# Design review: a minibinder for an Alr4036-family FMN-binding protein

The target is the pyridoxamine 5'-phosphate oxidase Alr4036 family FMN-binding domain-containing protein from Balneolaceae.

Target sequence: MSREQIITQEISLNEAWERVMGLVCEAAAGGSHPFRYVTLATVDEEKSPQQRMVVLRDFEDASIFTVYTDCRSDKTSQIAQNDSVSLLFYHGEKRLQLRVTGKAEIVNTGEEHARRWKNDASTTPEPYSSVVPPGEEIEHPEEAYEWDLEGAPNFCIIKIRAFHMEFLQLDGVKHIRGMKRNLSDGKKTVGWISP

Starting binder sequence: DDEERLLYRYLYIKFAIKYIRNNFKLTEEQKKRLEEIEERQKKIGEMLKELPKITDEKALKEFEEFVQEVLKAIEELKKEVEKQ

Structure prediction before any mutation:
Amino acid sequence: MSREQIITQEISLNEAWERVMGLVCEAAAGGSHPFRYVTLATVDEEKSPQQRMVVLRDFEDASIFTVYTDCRSDKTSQIAQNDSVSLLFYHGEKRLQLRVTGKAEIVNTGEEHARRWKNDASTTPEPYSSVVPPGEEIEHPEEAYEWDLEGAPNFCIIKIRAFHMEFLQLDGVKHIRGMKRNLSDGKKTVGWISP
Amino acid sequence: DDEERLLYRYLYIKFAIKYIRNNFKLTEEQKKRLEEIEERQKKIGEMLKELPKITDEKALKEFEEFVQEVLKAIEELKKEVEKQ
Repeated sequence: MSREQIITQEISLNEAWERVMGLVCEAAAGGSHPFRYVTLATVDEEKSPQQRMVVLRDFEDASIFTVYTDCRSDKTSQIAQNDSVSLLFYHGEKRLQLRVTGKAEIVNTGEEHARRWKNDASTTPEPYSSVVPPGEEIEHPEEAYEWDLEGAPNFCIIKIRAFHMEFLQLDGVKHIRGMKRNLSDGKKTVGWISP
Repeated sequence: DDEERLLYRYLYIKFAIKYIRNNFKLTEEQKKRLEEIEERQKKIGEMLKELPKITDEKALKEFEEFVQEVLKAIEELKKEVEKQ
């Protein structure tokens, strides 16, 4: 069976992480890629998990994942109250999962915000410019399709700093799982873990 | 650490070159710019193999600056082609 498996039992752990993070870098570089679309999990005020798909926009400093959102969204208010988040990536062809646990920060002003709007997000401004906020009840779908492109966009950046990551390579019944962790004192640990 | 951060920048540049080449029709000027960026990206790859041997902080800083220059060049080209 010809699968695009990238982690085998012969590979070193360091080489495995290089290949996994290579997929993240590839997705961040642009174009169609399974890791471009990622599930973001947040915790609401009732401590219930909430999830939605977001688009990976950048990966930097070996640990920071960047996505964009409408400032008015539930995910933004949830992160403001509880910055604990996770990301789940899956590559169907390679049968590879990446789990990320981290802390999220909302960036809604300043140089990075202005730069990412000007150089990236403003190319397609409609997601941040709807008259009706995301999540608001409407009577007909067409009510959501009104844009205020003259006003200030509701553009927010979510930066997720990872402190724990795990990959899982599916391989019949012999799955391969590894982790890496950034401890608060700056120490890093890596290891194979039981699938 | 510096090794891991530089490696991932190298990989991003590599994939950005591939993305641009495969998804856009480039002008002759853009093709030349991409080829120049790719040559510098290959040099980064060679320098990464020697990174454990670099003990001079000035040499490491110059390498990081070179990587940042290449990153800036590929980002500028990427945004240019995405707008046309």

All structures and binding effects here are computed estimates that await experimental confirmation.

## The face against target residues 22 to 29

The first trial, K18F/K78S on the starting binder, has a large loss of affinity as its predicted outcome. Beforehand, K18 on binder helix 1 only grazes target E26, while K78 on helix 3 hydrogen-bonds to the backbone of target A29. The variant cannot be placed reliably on the target. Serine may be too short for that bond, but either swap could be responsible.

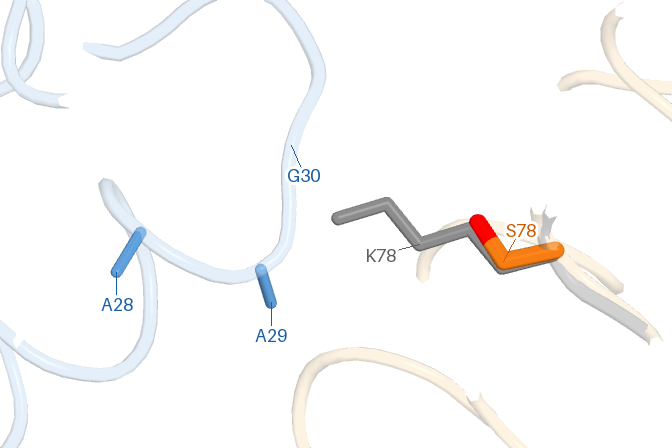
K78S overlaid on the earlier design's pose near target A28, A29 and G30, with the old side chain gray, the new one orange and target residues blue. The close-ups each come from a single predicted structure, whose polar contacts are dashed; only those that persist from model to model count as bonds in the text.

For the binder in complex with the target, R9M/F15Y is predicted to be roughly affinity-neutral. Methionine gives up R9's hydrogen bond to the target F59 backbone and its contact with target E60. Tyrosine covers target G22, C25 and E26 just as F15 does. Neither swap is kept.

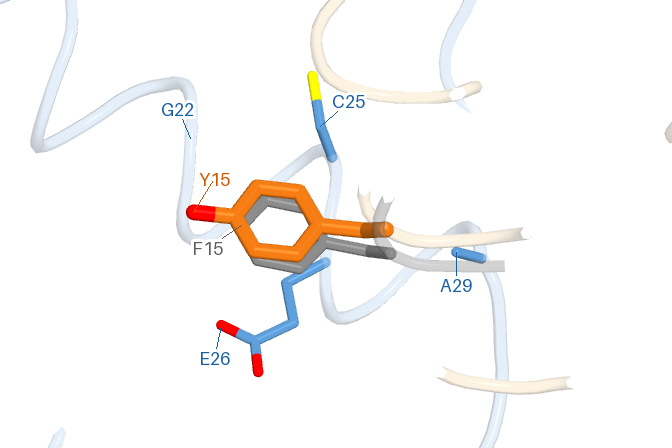
F15Y beside target G22, C25, E26 and A29.

L7F/F15N is also built from the starting design, and is modelled as much the weaker binder. Originally L7 rests against target E18 and F15 lies over target G22; the variant has no dependable docking. Glycine leaves an open patch on a helix that a flat ring can cover and a small, polar asparagine probably cannot, though extra bulk at binder position 7 may also hurt.

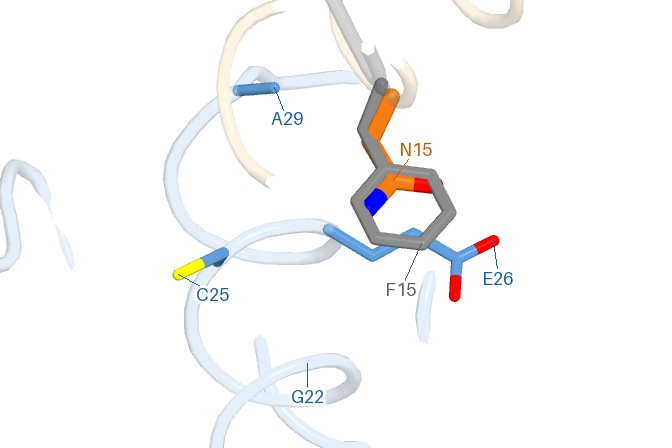
F15N with target G22, C25, E26 and A29.

## Helix 1 and target residues 59 to 62

For R9Q/Q68K, the predicted outcome is a gain of affinity. Glutamine drops R9's contacts with target F59 and E60, and binder position 68, on helix 3, has no lasting target contact before or after. The contacts do not explain the gain, but as with R9M, the arginine appears dispensable. This variant becomes the best design so far.

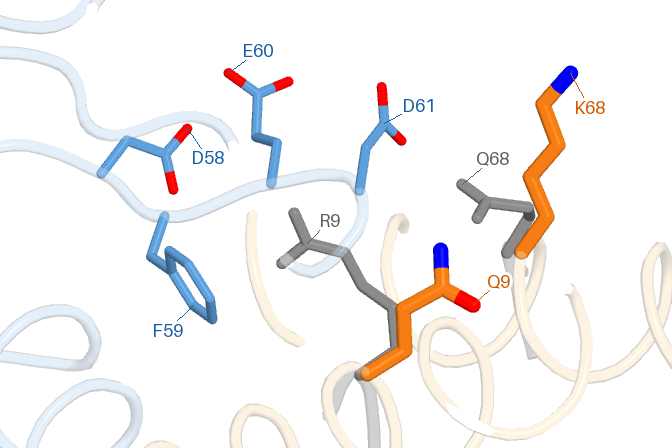
R9Q/Q68K, shown with target D58, F59, E60 and D61.

In the modelled complex, Y8F/F15I is a strongly affinity-reducing change. Binder Y8 sits among target M21, C25, F59 and A62 and hydrogen-bonds to target K180. Phenylalanine lacks the hydroxyl for that bond, while isoleucine removes the flat ring over target G22. No reliable binding arrangement emerges, and the two effects cannot be separated.

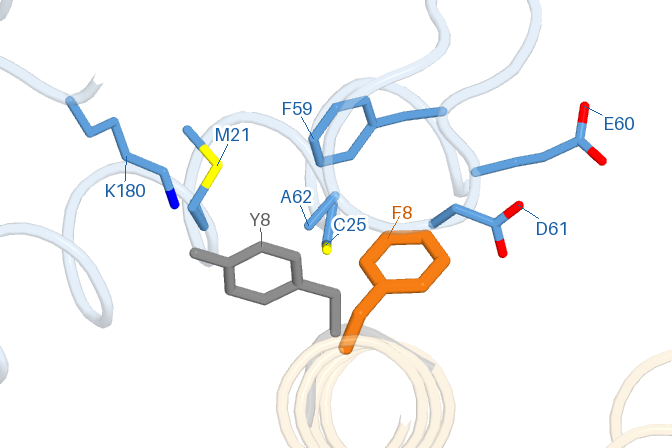
Y8F among target M21, C25, F59, A62 and K180.

E4D/L11I, made from the best design so far, is expected to bind far more weakly. Binder E4 forms salt bridges with target K180 and K188, and L11 leans on target C25; after the swaps, the binder's placement is uncertain. Both swaps preserve chemical character, so aspartate's shorter reach or isoleucine's branching near the backbone may be what matters.

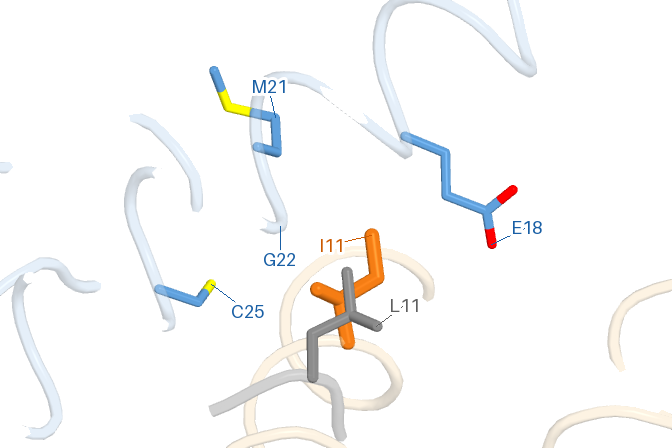
L11I near target E18, M21, G22 and C25.

The predicted outcome for R5K/K79L is a gain of affinity. Binder K5 lies against target D61 as the arginine does, keeping a positive charge beside an acid. On helix 3, K79 only brushes target N119 and D120, whereas L79 settles against N119. That closer fit may help, although the trial isolates neither swap. Both are carried forward alongside R9Q/Q68K.

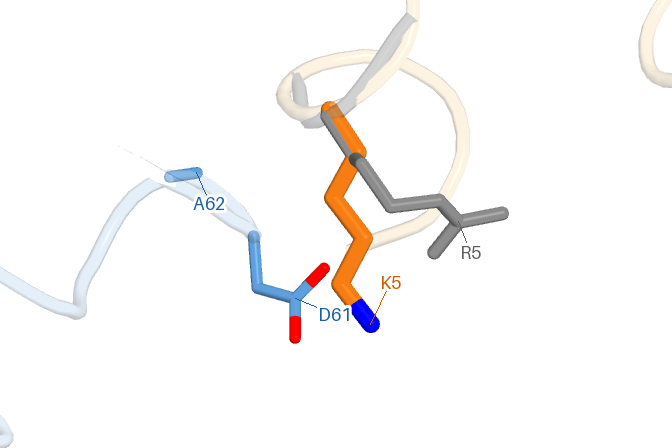
R5K next to target D61 and A62.

## Helix 1 along the target helix and K180

For the bound complex, L7H/F15Y is computed to reduce affinity sharply. Histidine keeps leucine's contact with target E18 and adds a hydrogen bond to it, while Y15 retains the contacts of F15. Since F15Y also appears in a neutral pair, suspicion falls more on histidine. Its new bond may not repay the cost of taking polar groups out of water.

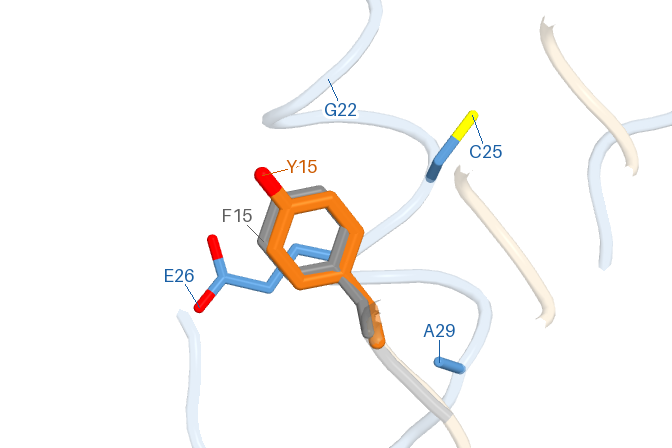
F15Y against target G22, C25, E26 and A29.

Built from the best design so far, E4W/Y12S is predicted to be a much weaker binder. Tryptophan spreads across target N14, W17, M21 and K180 but forfeits the salt bridge. Serine leaves Y12's place against target A28 and A29 and merely skims target C25. Elsewhere, binder D1 reaches target K188, and binder Y8 trades its target M21 contact and K180 hydrogen bond for an E60 contact and a bond to the F59 backbone. The new contacts apparently fail to make up for the old.

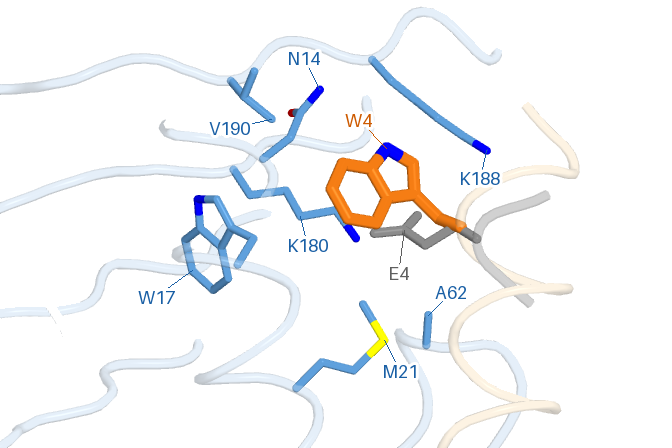
E4W amid target N14, W17, M21, A62 and K180.

With E4L/A16D, the prediction is a large loss of affinity. Binder E4 touches target A62 and pairs with target K180, while binder A16 just reaches target A29. The variant yields no trustworthy complex. Leucine cannot form the salt bridge, and aspartate may bring an unpartnered charge close to the target surface.

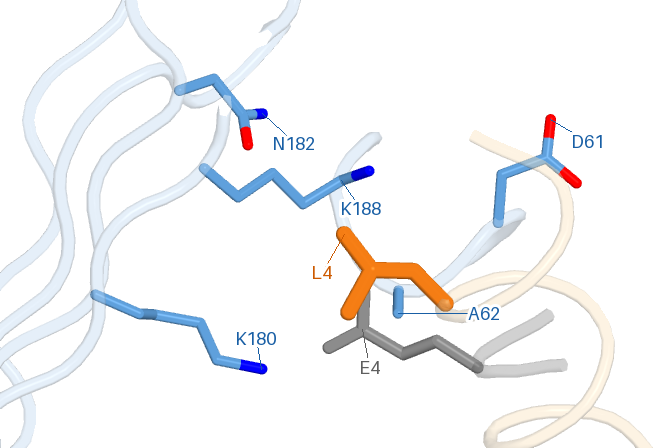
E4L near target A62, K180 and K188.

Against the target, E4R/Y8I is modelled as a heavily affinity-reducing change. Arginine puts a positive charge where glutamate pairs with target K180, and isoleucine has neither Y8's broad ring nor its hydroxyl for the same lysine. Losing both links to K180 is a plausible cause, though the variant's own contacts are too uncertain to read.

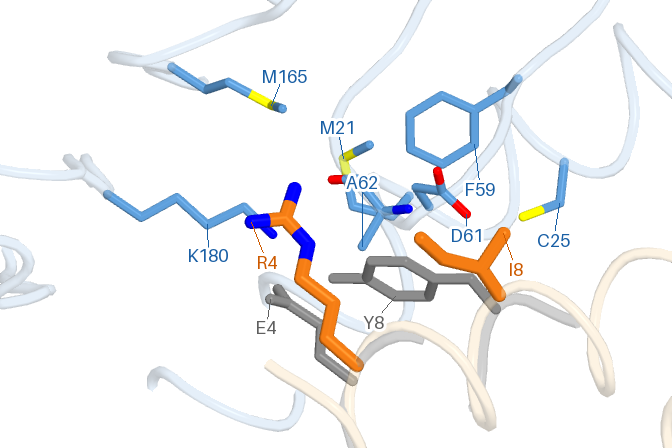
E4R/Y8I overlaid on the earlier design's pose, with target M21, C25, F59, A62 and K180.

## The aromatic side chains of helix 1

K5R/F15Y starts from the best design so far and is the weaker binder in the prediction. Binder position 5 still meets target D61, and position 15 still covers target G22, C25 and E26, so the contacts offer no explanation. L79 is present in both designs, which points to a preference for lysine at 5, phenylalanine at 15, or both.

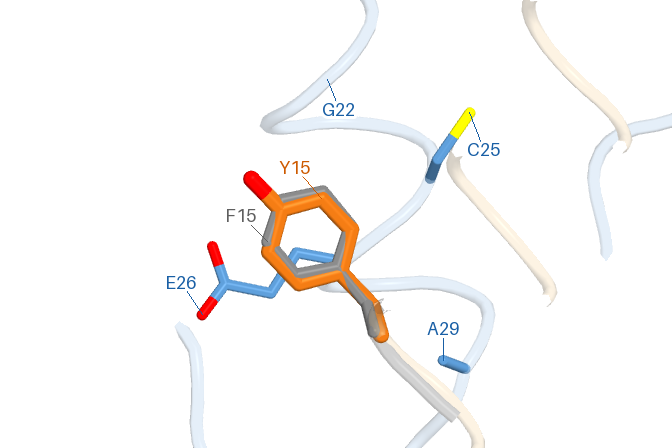
F15Y facing target G22, C25, E26 and A29.

For F15K/Y19N, the computed outcome is a steep loss of affinity. In the best design so far, F15 covers the target helix and Y19 lies across target A29, G30 and G31. The variant finds no convincing position. These glycine-containing surfaces expose backbone, which probably suits flat rings better than a flexible lysine or a short asparagine.

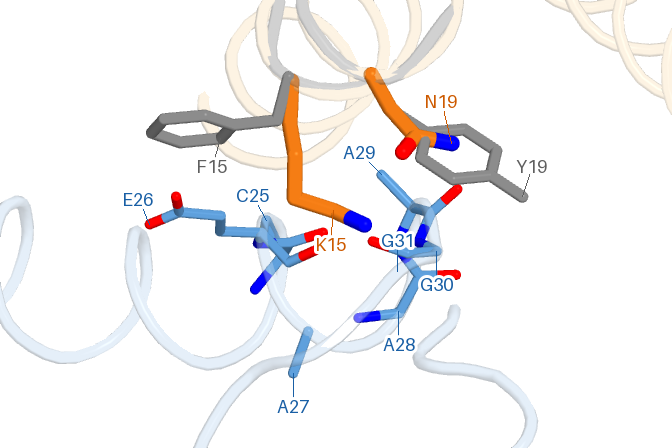
F15K/Y19N overlaid on the earlier design's pose, along target C25 through G31.

In the complex, E4Q/Y12F is expected to be strongly affinity-reducing. Glutamine is close to glutamate in size but uncharged, and keeps only a glancing contact with target K180. F12 holds tyrosine's contacts with target A28 and A29, although binder K78 loses its hydrogen bond to the A29 backbone. The missing salt bridge is a likely contributor, but Y12F is not cleared.

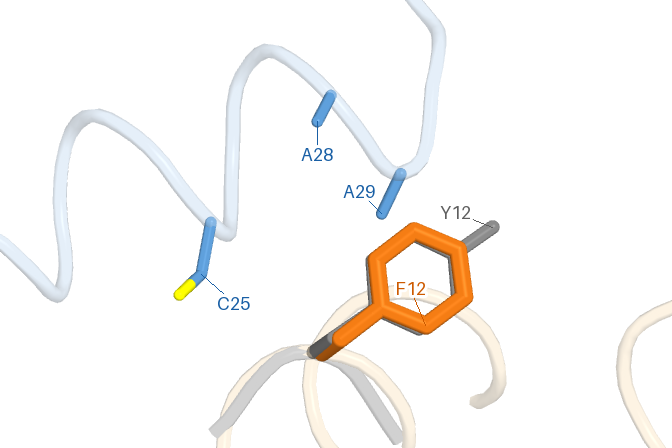
Y12F beside target C25, A28 and A29.

Y8W/Y19W, derived from the best design so far, is predicted to bind much more weakly. W19 keeps the contacts of Y19. W8 leaves target M21, C25 and K180, lying along target F59 to A62 and hydrogen-bonding to the F59 backbone. Binder D1 gains a salt bridge with target K188, binder L11 and K78 gain contacts with target M21 and A29 respectively, and binder Y12 loses target A28. The larger ring may not fit where Y8 sits, shifting its neighbours.

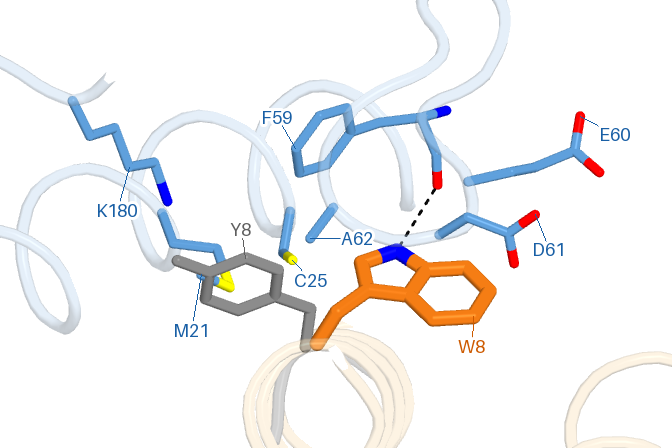
Y8W with target M21, C25, F59 through A62, and K180.

## The start of helix 1 and its neighbours

The predicted outcome for E4V/Y12L is a large loss of affinity. Valine cannot reproduce E4's charge pairing with target K180, and leucine removes the ring that rests on target A28 and A29. No dependable bound structure results. Valine's lower tendency to form helices could add to the cost.

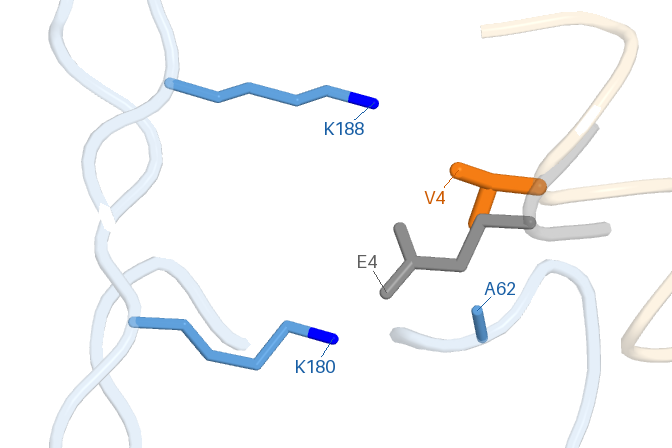
E4V near target A62, K180 and K188.

For the binder on its target, E4K/L7I is computed to reduce affinity greatly. Lysine replaces the acid facing target K180 with a like charge, and isoleucine reshapes the side chain against target E18. Repulsion is a reasonable inference, but the variant's placement is unresolved and L7I may share the blame.

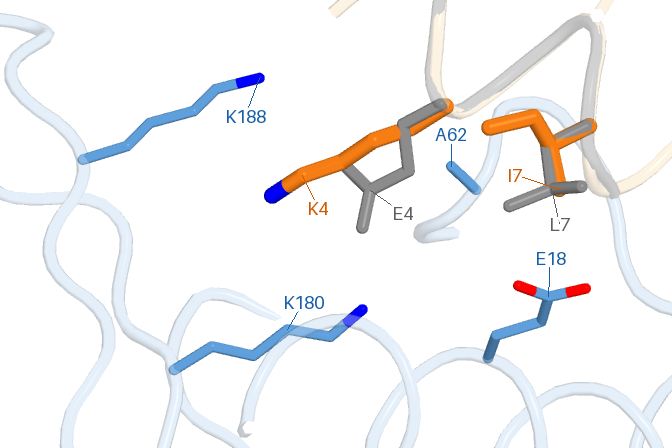
E4K/L7I overlaid on the earlier design's pose, with target E18, A62, K180 and K188.

## The whole interface

The best design overall carries R5K/R9Q/Q68K/K79L. It is predicted to bind far better than the starting design, and its interface is modelled with confidence.

Final binder sequence: DDEEKLLYQYLYIKFAIKYIRNNFKLTEEQKKRLEEIEERQKKIGEMLKELPKITDEKALKEFEEFVKEVLKAIEELKLEVEKQ

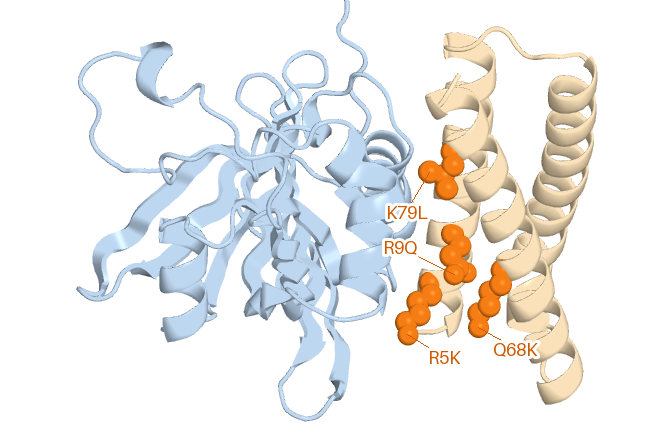
The final complex, with the target pale blue, the binder pale orange and side chains that differ from the start as orange spheres.

The predictions favor an interface carried by one face of binder helix 1. Glutamate at 4 and tyrosine at 8 engage target K180 through a salt bridge and a hydrogen bond, with the ring seated among target M21, C25, F59 and A62. Leucines at 7 and 11 meet target E18 and C25. Aromatic rings at 12, 15 and 19 cover the target helix and the glycine loop after it. On helix 3, lysine at 78 bonds to the target A29 backbone.

Predicted gains come from the margins, with binder K5 beside target D61, L79 against target N119, and Q9 and K68 out of steady contact. The predictions argue against removing or shortening the acid at 4, replacing Y8, putting non-aromatic residues at 12, 15 or 19, or exchanging the leucines at 7 and 11, even when a swap adds contacts. Because every trial pairs two swaps, each single-position preference remains an inference.